# Substitutions in a minibinder against a hydrogenase maturation protease

The target is a hydrogenase maturation protease from an unclassified Synechococcus, or possibly one domain of it. The binding site spans helices and neighbouring loops, mixing nonpolar side chains with polar groups.

Target sequence: MAGVSADTWQRRHDLLIGWGNGLRQDDGVGLLIAERVEGWSRPGLEVLAIPQLTPELASRLAEAARVLFVDAALAAACPDPGWTLERLPGWSPGPQPLSHHASPSALLQLAGRLYGRTPPAWQLLVRAHSCELGTELTAATAALLPAALAAVGRWCGDA

Starting binder sequence: SAAREAYSKGLRALVLYIEARDDPRLRDRAERVVDRQIREAARAPGGEEVRRTLEDYRRRMFG

Computed backbone of the complex, before any changes:
């Protein structure tokens, strides 16, 4: 009989979710980062590259060990060095804008209310310099990728 | 399928309810959408599990 502890058999996975519009230049940076990280093939990390957040993600969030949301941000929300990786609060009191799509905050609240668990959550924002039609990042945003990807690696616990 | 669509629309209404916060018109609309999707699931082939799930979510969100 194997003497393996229970946590080695049924361990929760970390979850990375990158989203955005890949047809709008730098608004695709979250997708690109997710695709690059998916290519790392890290055990225990699930990666989603999707066009937008959907409410069905709440069940995936409730089951995740930790979650990292990856998105573009305009310069006012993401000053030098052009990217940030910060812990999200679980739920923040106060008014929020109405939206036809889910925010990370709304999804985390939905996970807690429907499934009884909200994972520890972080958000990586990368400065978008242009969101005109186009499938490639601007050179300015592309220059941020090495540091942003290194930050993801540190979040995953990669030395 | 009709059951899957009811599930998705019901969940989207729950997100709308969270995001509406202190707007009673939007909250009432979200609740009505959830109730409609519970009925749609009840009528859909194979929709009994979705109906029960949406009723459970309704209780957790509105009860």
């Amino acid at each position: 009989m194997a003497g393996v502890s229970a946590d080695t058999w049924q361990r929760r996975h970390d979850l990375l979710i990158g989203w955005g519009n890949g047809l709008r230049q730098d608004d695709g940076v979250g997708l690109l980062i997710a695709e690059r990280v998916e290519g790392w093939s890290r055990p225990g990390l699930e990666v989603l590259a999707i066009p937008q957040l959907t409410p069905e993600l709440a069940s995936r969030l409730a089951e995740a060990a930790r979650v990292l949301f990856v998105d573009a941000a305009l310069a006012a929300a993401c000053p030098d060095p052009g990217w940030t990786l910060e812990r999200l609060p679980g739920w923040s009191p106060g008014p929020q804008p109405l939206s036809h799509h889910a925010s990370p905050s709304a999804l985390l609240q939905l996970a807690g209310r429907l499934y009884g668990r909200t994972p520890p959550a972080w958000q990586l924002l990368v400065r978008a310099h242009s969101c005109e039609l186009g499938t490639e990042l601007t050179a300015a945003t592309a220059a941020l990728l090495p540091a942003a990807l290194a930050a993801v690696g540190r979040w995953c616990g990669d030395a | 399928s009709a059951a899957r669509e009811a599930y998705s629309k019901g969940l989207r209404a729950l997100v709308l309810y969270i995001e509406a916060r202190d707007d009673p018109r939007l909250r009432d609309r979200a609740e009505r959408v959830v109730d409609r999707q519970i009925r749609e699931a009840a009528r859909a082939p194979g929709g009994e599990e979705v109906r029960r799930t949406l009723e459970d979510y309704r209780r957790r969100m509105f009860g």

The binder has 63 residues and three helices. At the start, helix 1 runs from the target's Pro55 and Glu56 to its Ala106, Gln109 and Leu110, while helix 3 lies beside its Leu114 and Tyr115. Nothing here has been assayed: all structures and effects on binding are computed predictions.

## 1. R60M

Is the predicted effect of R60M on affinity positive, negative, or null?

Result: Strongly negative. In helix 3, the binder's Arg60 rests against target Leu114 and hydrogen-bonds to its backbone. With methionine, the binder cannot be placed reliably on the target. Methionine is long and flexible but cannot donate that hydrogen bond, which may explain the loss.

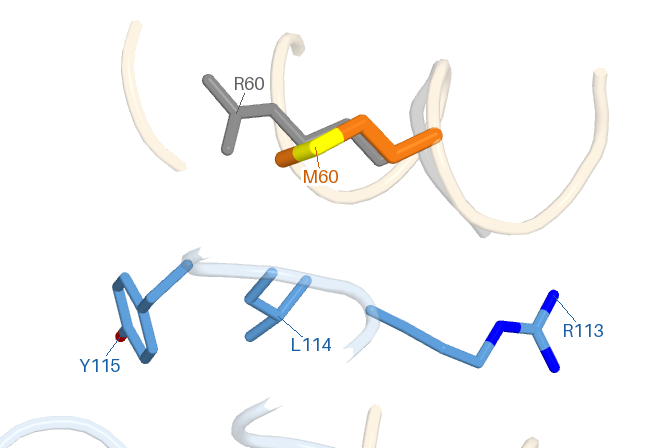
R60M laid onto the earlier design's pose, with the old side chain gray, the new one orange, and target Arg113, Leu114 and Tyr115 blue. These views use one predicted model apiece and draw its polar contacts as dashes; only those that persist from model to model count as bonds in the text.

## 2. S8D

Is S8D expected to favour or disfavour binding to the target?

Result: It strongly disfavours predicted binding. The binder's Ser8, in helix 1, hydrogen-bonds to target Glu56, whereas the mutant has no dependable bound structure. Aspartate probably fails because it replaces a hydrogen-bond donor with a negative charge beside a negatively charged partner.

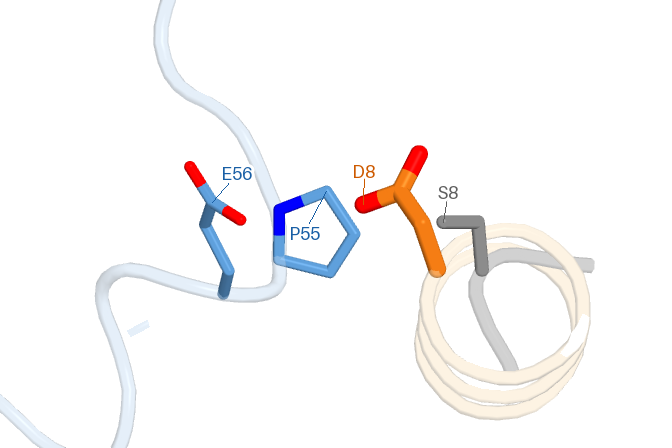
S8D with target Pro55 and Glu56.

## 3. R60F

Can you tell whether R60F improves or worsens modelled binding?

Result: It worsens it greatly, so the starting binder remains the best design so far. The mutant's position on the target is uncertain. Like methionine, phenylalanine cannot reproduce the hydrogen bond from binder Arg60 to the backbone of target Leu114, suggesting that nonpolar bulk alone is not enough here.

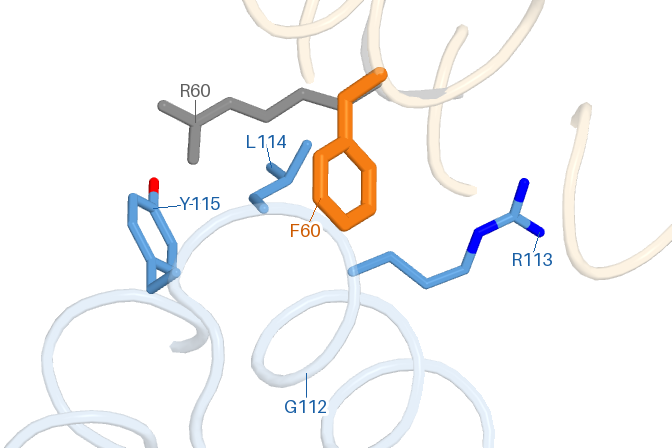
R60F laid onto the earlier design's pose, with target Gly112 through Tyr115.

## 4. R21G

How would you rate R21G for predicted binding: helps, hurts, or neutral?

Result: It helps, and the substitution is carried forward. Arg21, in the binder's loop after helix 1, lies against target Gly94 and Pro95 and hydrogen-bonds to the Gly94 backbone. Glycine only grazes target Pro95 and Gln96, and binder Leu26 loses its contact with target Leu98. These losses do not explain the gain; perhaps glycine's flexibility lets the rest of the interface settle better.

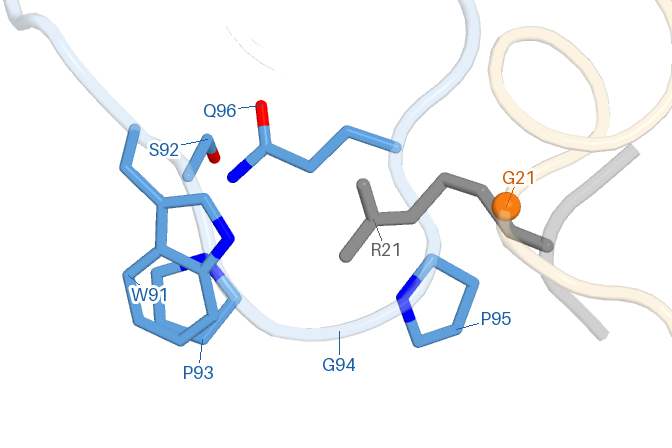
R21G beside the target stretch from Trp91 to Gln96.

## 5. E19L

Does E19L leave predicted binding better or worse than in the best design so far?

Result: Worse. In the design carrying R21G, Glu19 of binder helix 1 touches target Ala106 and hydrogen-bonds to the side chain and backbone of target Ser103. Leucine instead meets target Gln96, Leu98 and Ser99. Binder Leu26 regains target Leu98, while binder Ile18 loses Ala106. The new packing apparently cannot make up for the missing hydrogen bonds.

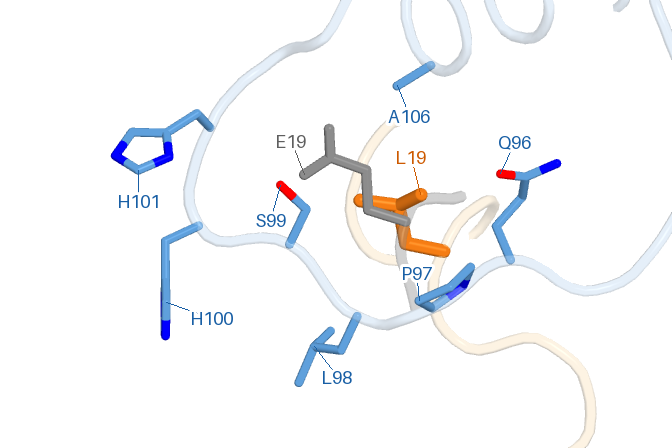
E19L with target Gln96 through His101 and Ala106.

## 6. Y7W

Is the computed effect of Y7W on affinity positive, negative, or null?

Result: Negative. Tyr7, in binder helix 1, sits against target Glu56, but tryptophan makes only glancing contact with it. The larger ring system seems to fit this spot less well, so its extra surface goes unused.

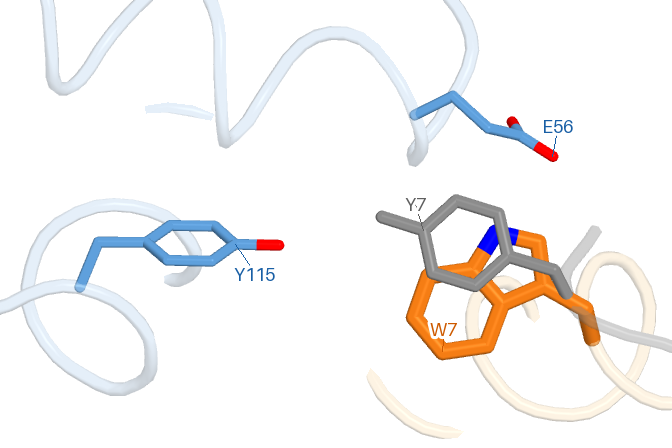
Y7W with target Glu56 and Tyr115.

## 7. I18A

Does I18A favour or disfavour binding in the prediction?

Result: It heavily disfavours it. Ile18, in binder helix 1, nestles against Ala106, Gln109 and Leu110 on a target helix. The alanine mutant yields no trustworthy arrangement of the two proteins. A methyl group is probably too short to fill the space between the helices.

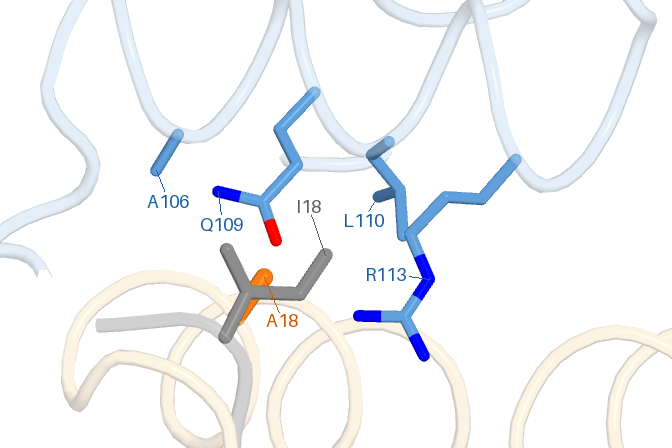
I18A with target Ala106, Gln109, Leu110 and Arg113.

## 8. R12W

Can you tell whether R12W improves or worsens predicted binding?

Result: It improves it, and R12W joins R21G in the best design so far. Before the substitution, Arg12 in binder helix 1 leans on target Pro55. Tryptophan keeps that contact and also reaches target Thr54 and Ala102. Aromatic rings often sit well against proline, and this broad one likely buries more of the surrounding nonpolar surface.

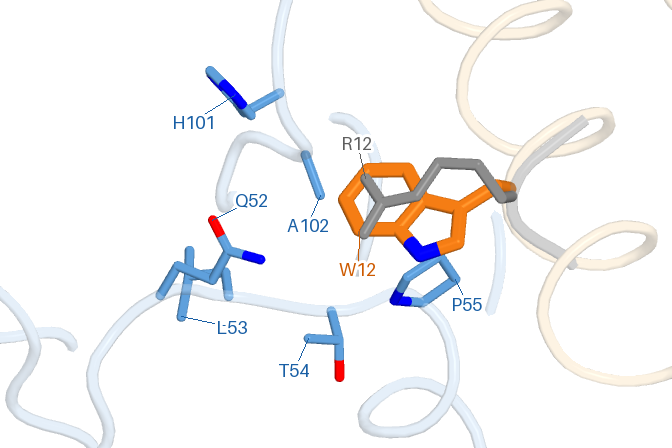
R12W with target Gln52 through Pro55, His101 and Ala102.

## 9. W12K

How does W12K rate for modelled binding: helps, hurts, or neutral?

Result: It hurts. Where the binder's Trp12 covers target Thr54, Pro55 and Ala102, lysine merely brushes Pro55. A slender, charged side chain appears to be a poor replacement for a flat ring, consistent with the lower ranking of arginine here.

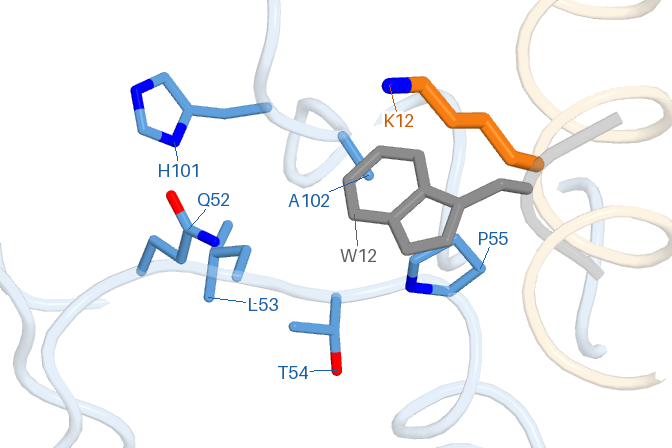
W12K near target Thr54, Pro55 and Ala102.

## 10. W12S

With W12S, is the binder expected to bind better or worse than the best design so far?

Result: Worse, so the binder keeps Trp12. Serine loses target Thr54 and Ala102 and scarcely reaches Pro55. Since this uncharged residue also falls short, tryptophan's advantage probably comes from the surface it covers, beyond any benefit of removing a positive charge.

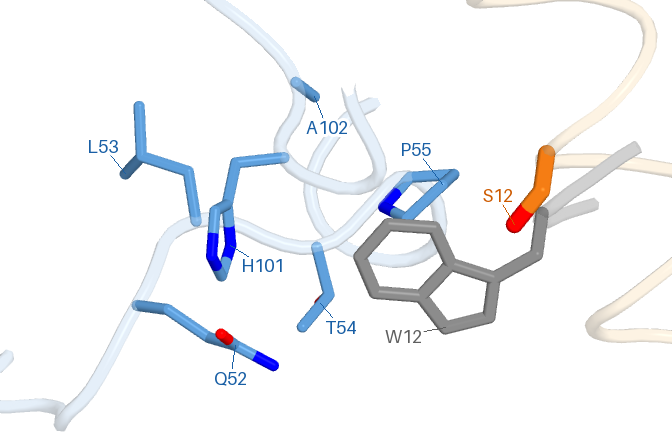
W12S near target Thr54, Pro55 and Ala102.

## 11. Y17E

Is the modelled effect of Y17E on affinity positive, negative, or null?

Result: Strongly negative. Tyr17, in binder helix 1, only skims target Arg113, and glutamate does the same, so direct contacts do not explain the drop. Elsewhere, binder Met61 gains a backbone hydrogen bond with Arg113, but binder Glu19 loses its hydrogen bonds to target Ser103. The damage may be indirect, through a shift in how helix 1 sits.

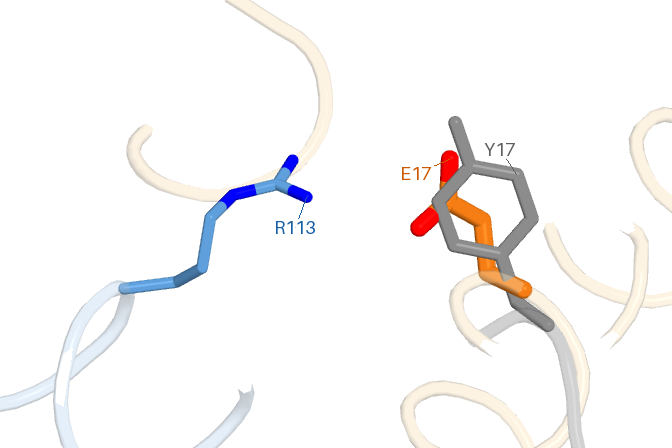
Y17E with target Arg113.

## 12. M61Q

Is M61Q predicted to favour or disfavour binding to the target?

Result: It disfavours predicted binding by a wide margin. Met61, in binder helix 3, presses against target Arg113 and Leu114, while glutamine retains only a faint contact with Arg113. The side chains are similar in length, which suggests that methionine's nonpolar character is what suits the leucine and the hydrocarbon stem of the arginine.

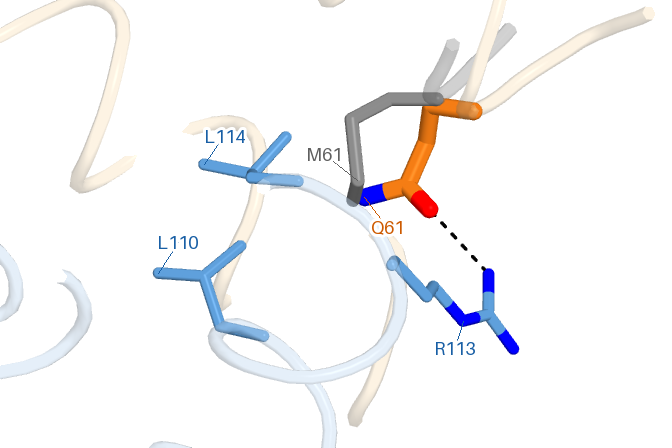
M61Q with target Leu110, Arg113 and Leu114.

## 13. E19V

Can you tell whether E19V improves or worsens computed binding?

Result: It worsens it. Valine gives up the hydrogen bonds from binder Glu19 to target Ser103 and makes only marginal contact with target Gly94, Pro95, Gln96 and Ala106. Together with the leucine mutant, this points to a need for a hydrogen-bond acceptor at position 19.

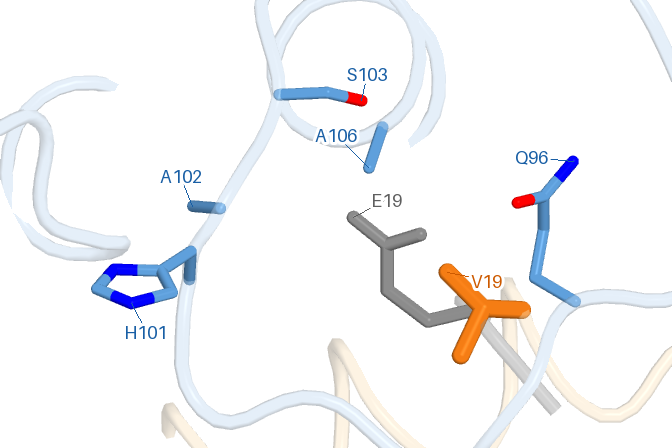
E19V with target Gln96, His101, Ala102, Ser103 and Ala106.

## 14. Y17L

How would you rate Y17L for expected binding: helps, hurts, or neutral?

Result: It hurts. The light touch of binder Tyr17 on target Arg113 gives way to a leucine with no persistent target contact. As with Y17E, binder Glu19 loses its hydrogen bonds to target Ser103. That a charged and a nonpolar replacement share this effect suggests that tyrosine supports the nearby interface geometry.

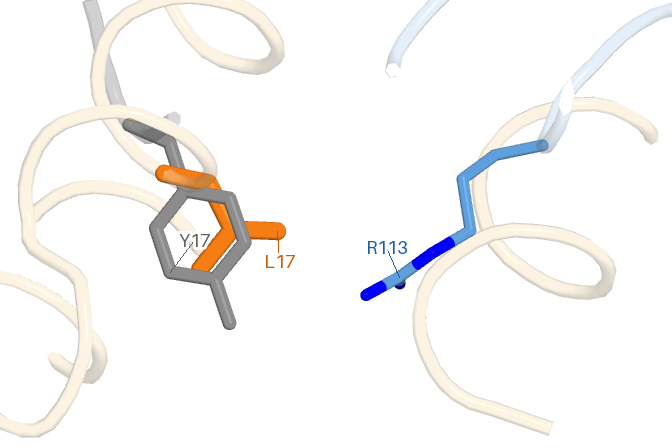
Y17L with target Arg113.

## 15. V15L

Does V15L leave modelled binding better or worse than in the best design so far?

Result: Better, and V15L is carried forward with R12W and R21G. Val15, in binder helix 1, contacts target Pro55 and Ala102. Leucine retains these and extends to target Ala106, Leu107 and Leu110. Its extra reach likely fills a hydrophobic hollow that valine leaves partly empty, and leucine's greater preference for helices may also contribute.

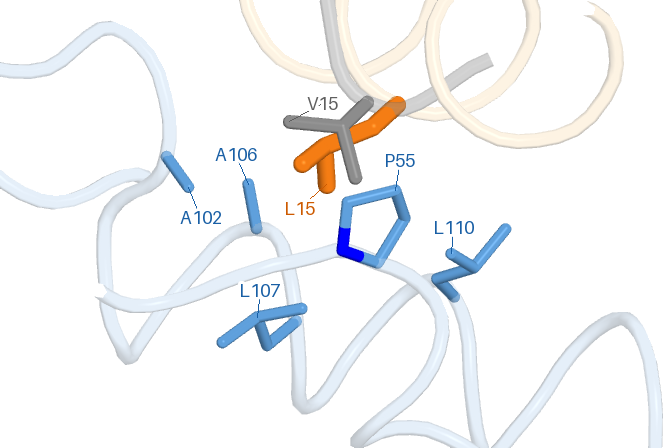
V15L with target Pro55, Ala102, Ala106, Leu107 and Leu110.

## 16. Y57F

Is the predicted effect of Y57F on affinity positive, negative, or null?

Result: About null, and the binder keeps Tyr57. This helix 3 residue lies against target Leu114 and Tyr115 and hydrogen-bonds to the latter. Phenylalanine preserves the packing without the bond, so the hydroxyl seems to add little.

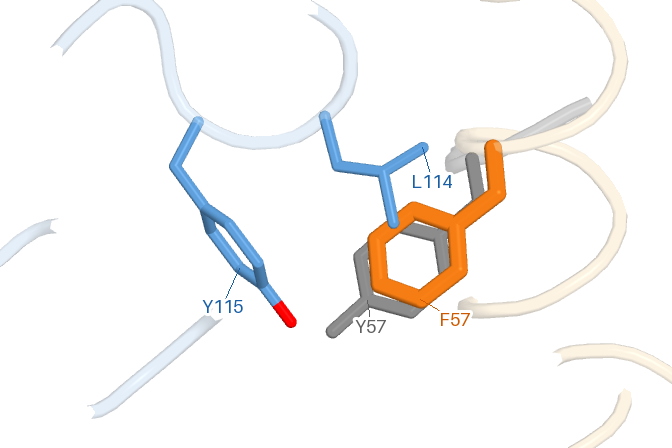
Y57F with target Leu114 and Tyr115.

## The best design overall

The top-ranked design combines R12W, V15L and R21G and is predicted to bind far better than the starting binder. Its interface is modelled with confidence and includes a salt bridge from binder Asp22 to target Arg113, whose contribution no mutant tests.

Final binder sequence: SAAREAYSKGLWALLLYIEAGDDPRLRDRAERVVDRQIREAARAPGGEEVRRTLEDYRRRMFG

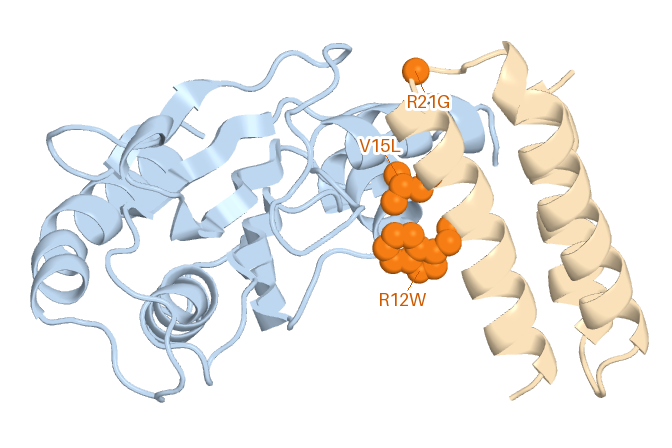
The whole final complex, with the target pale blue, the binder pale orange, and the substitutions R12W, V15L and R21G as orange spheres.

## What does this target want from a binder?

The predictions favour a well-filled nonpolar face on binder helix 1. That means a broad aromatic ring at position 12 over target Thr54, Pro55 and Ala102, leucine at 15 reaching target Leu107 and Leu110, and isoleucine at 18 against the same target helix. On helix 3, they favour methionine at 61 beside target Arg113 and Leu114, and accept either tyrosine or phenylalanine at 57.

Around this core, they favour specific hydrogen-bond partners: binder Ser8 for target Glu56, binder Glu19 for target Ser103, and binder Arg60 for the backbone of target Leu114. They also prefer tyrosine at binder positions 7 and 17, and glycine over arginine at 21, although Tyr17 and Gly21 hardly meet the target.

The changes to avoid, by these predictions, are a negative charge facing target Glu56, nonpolar replacements at binder positions 19 and 60, tryptophan at 7, and small or polar side chains in place of the packing residues at 12, 18 and 61.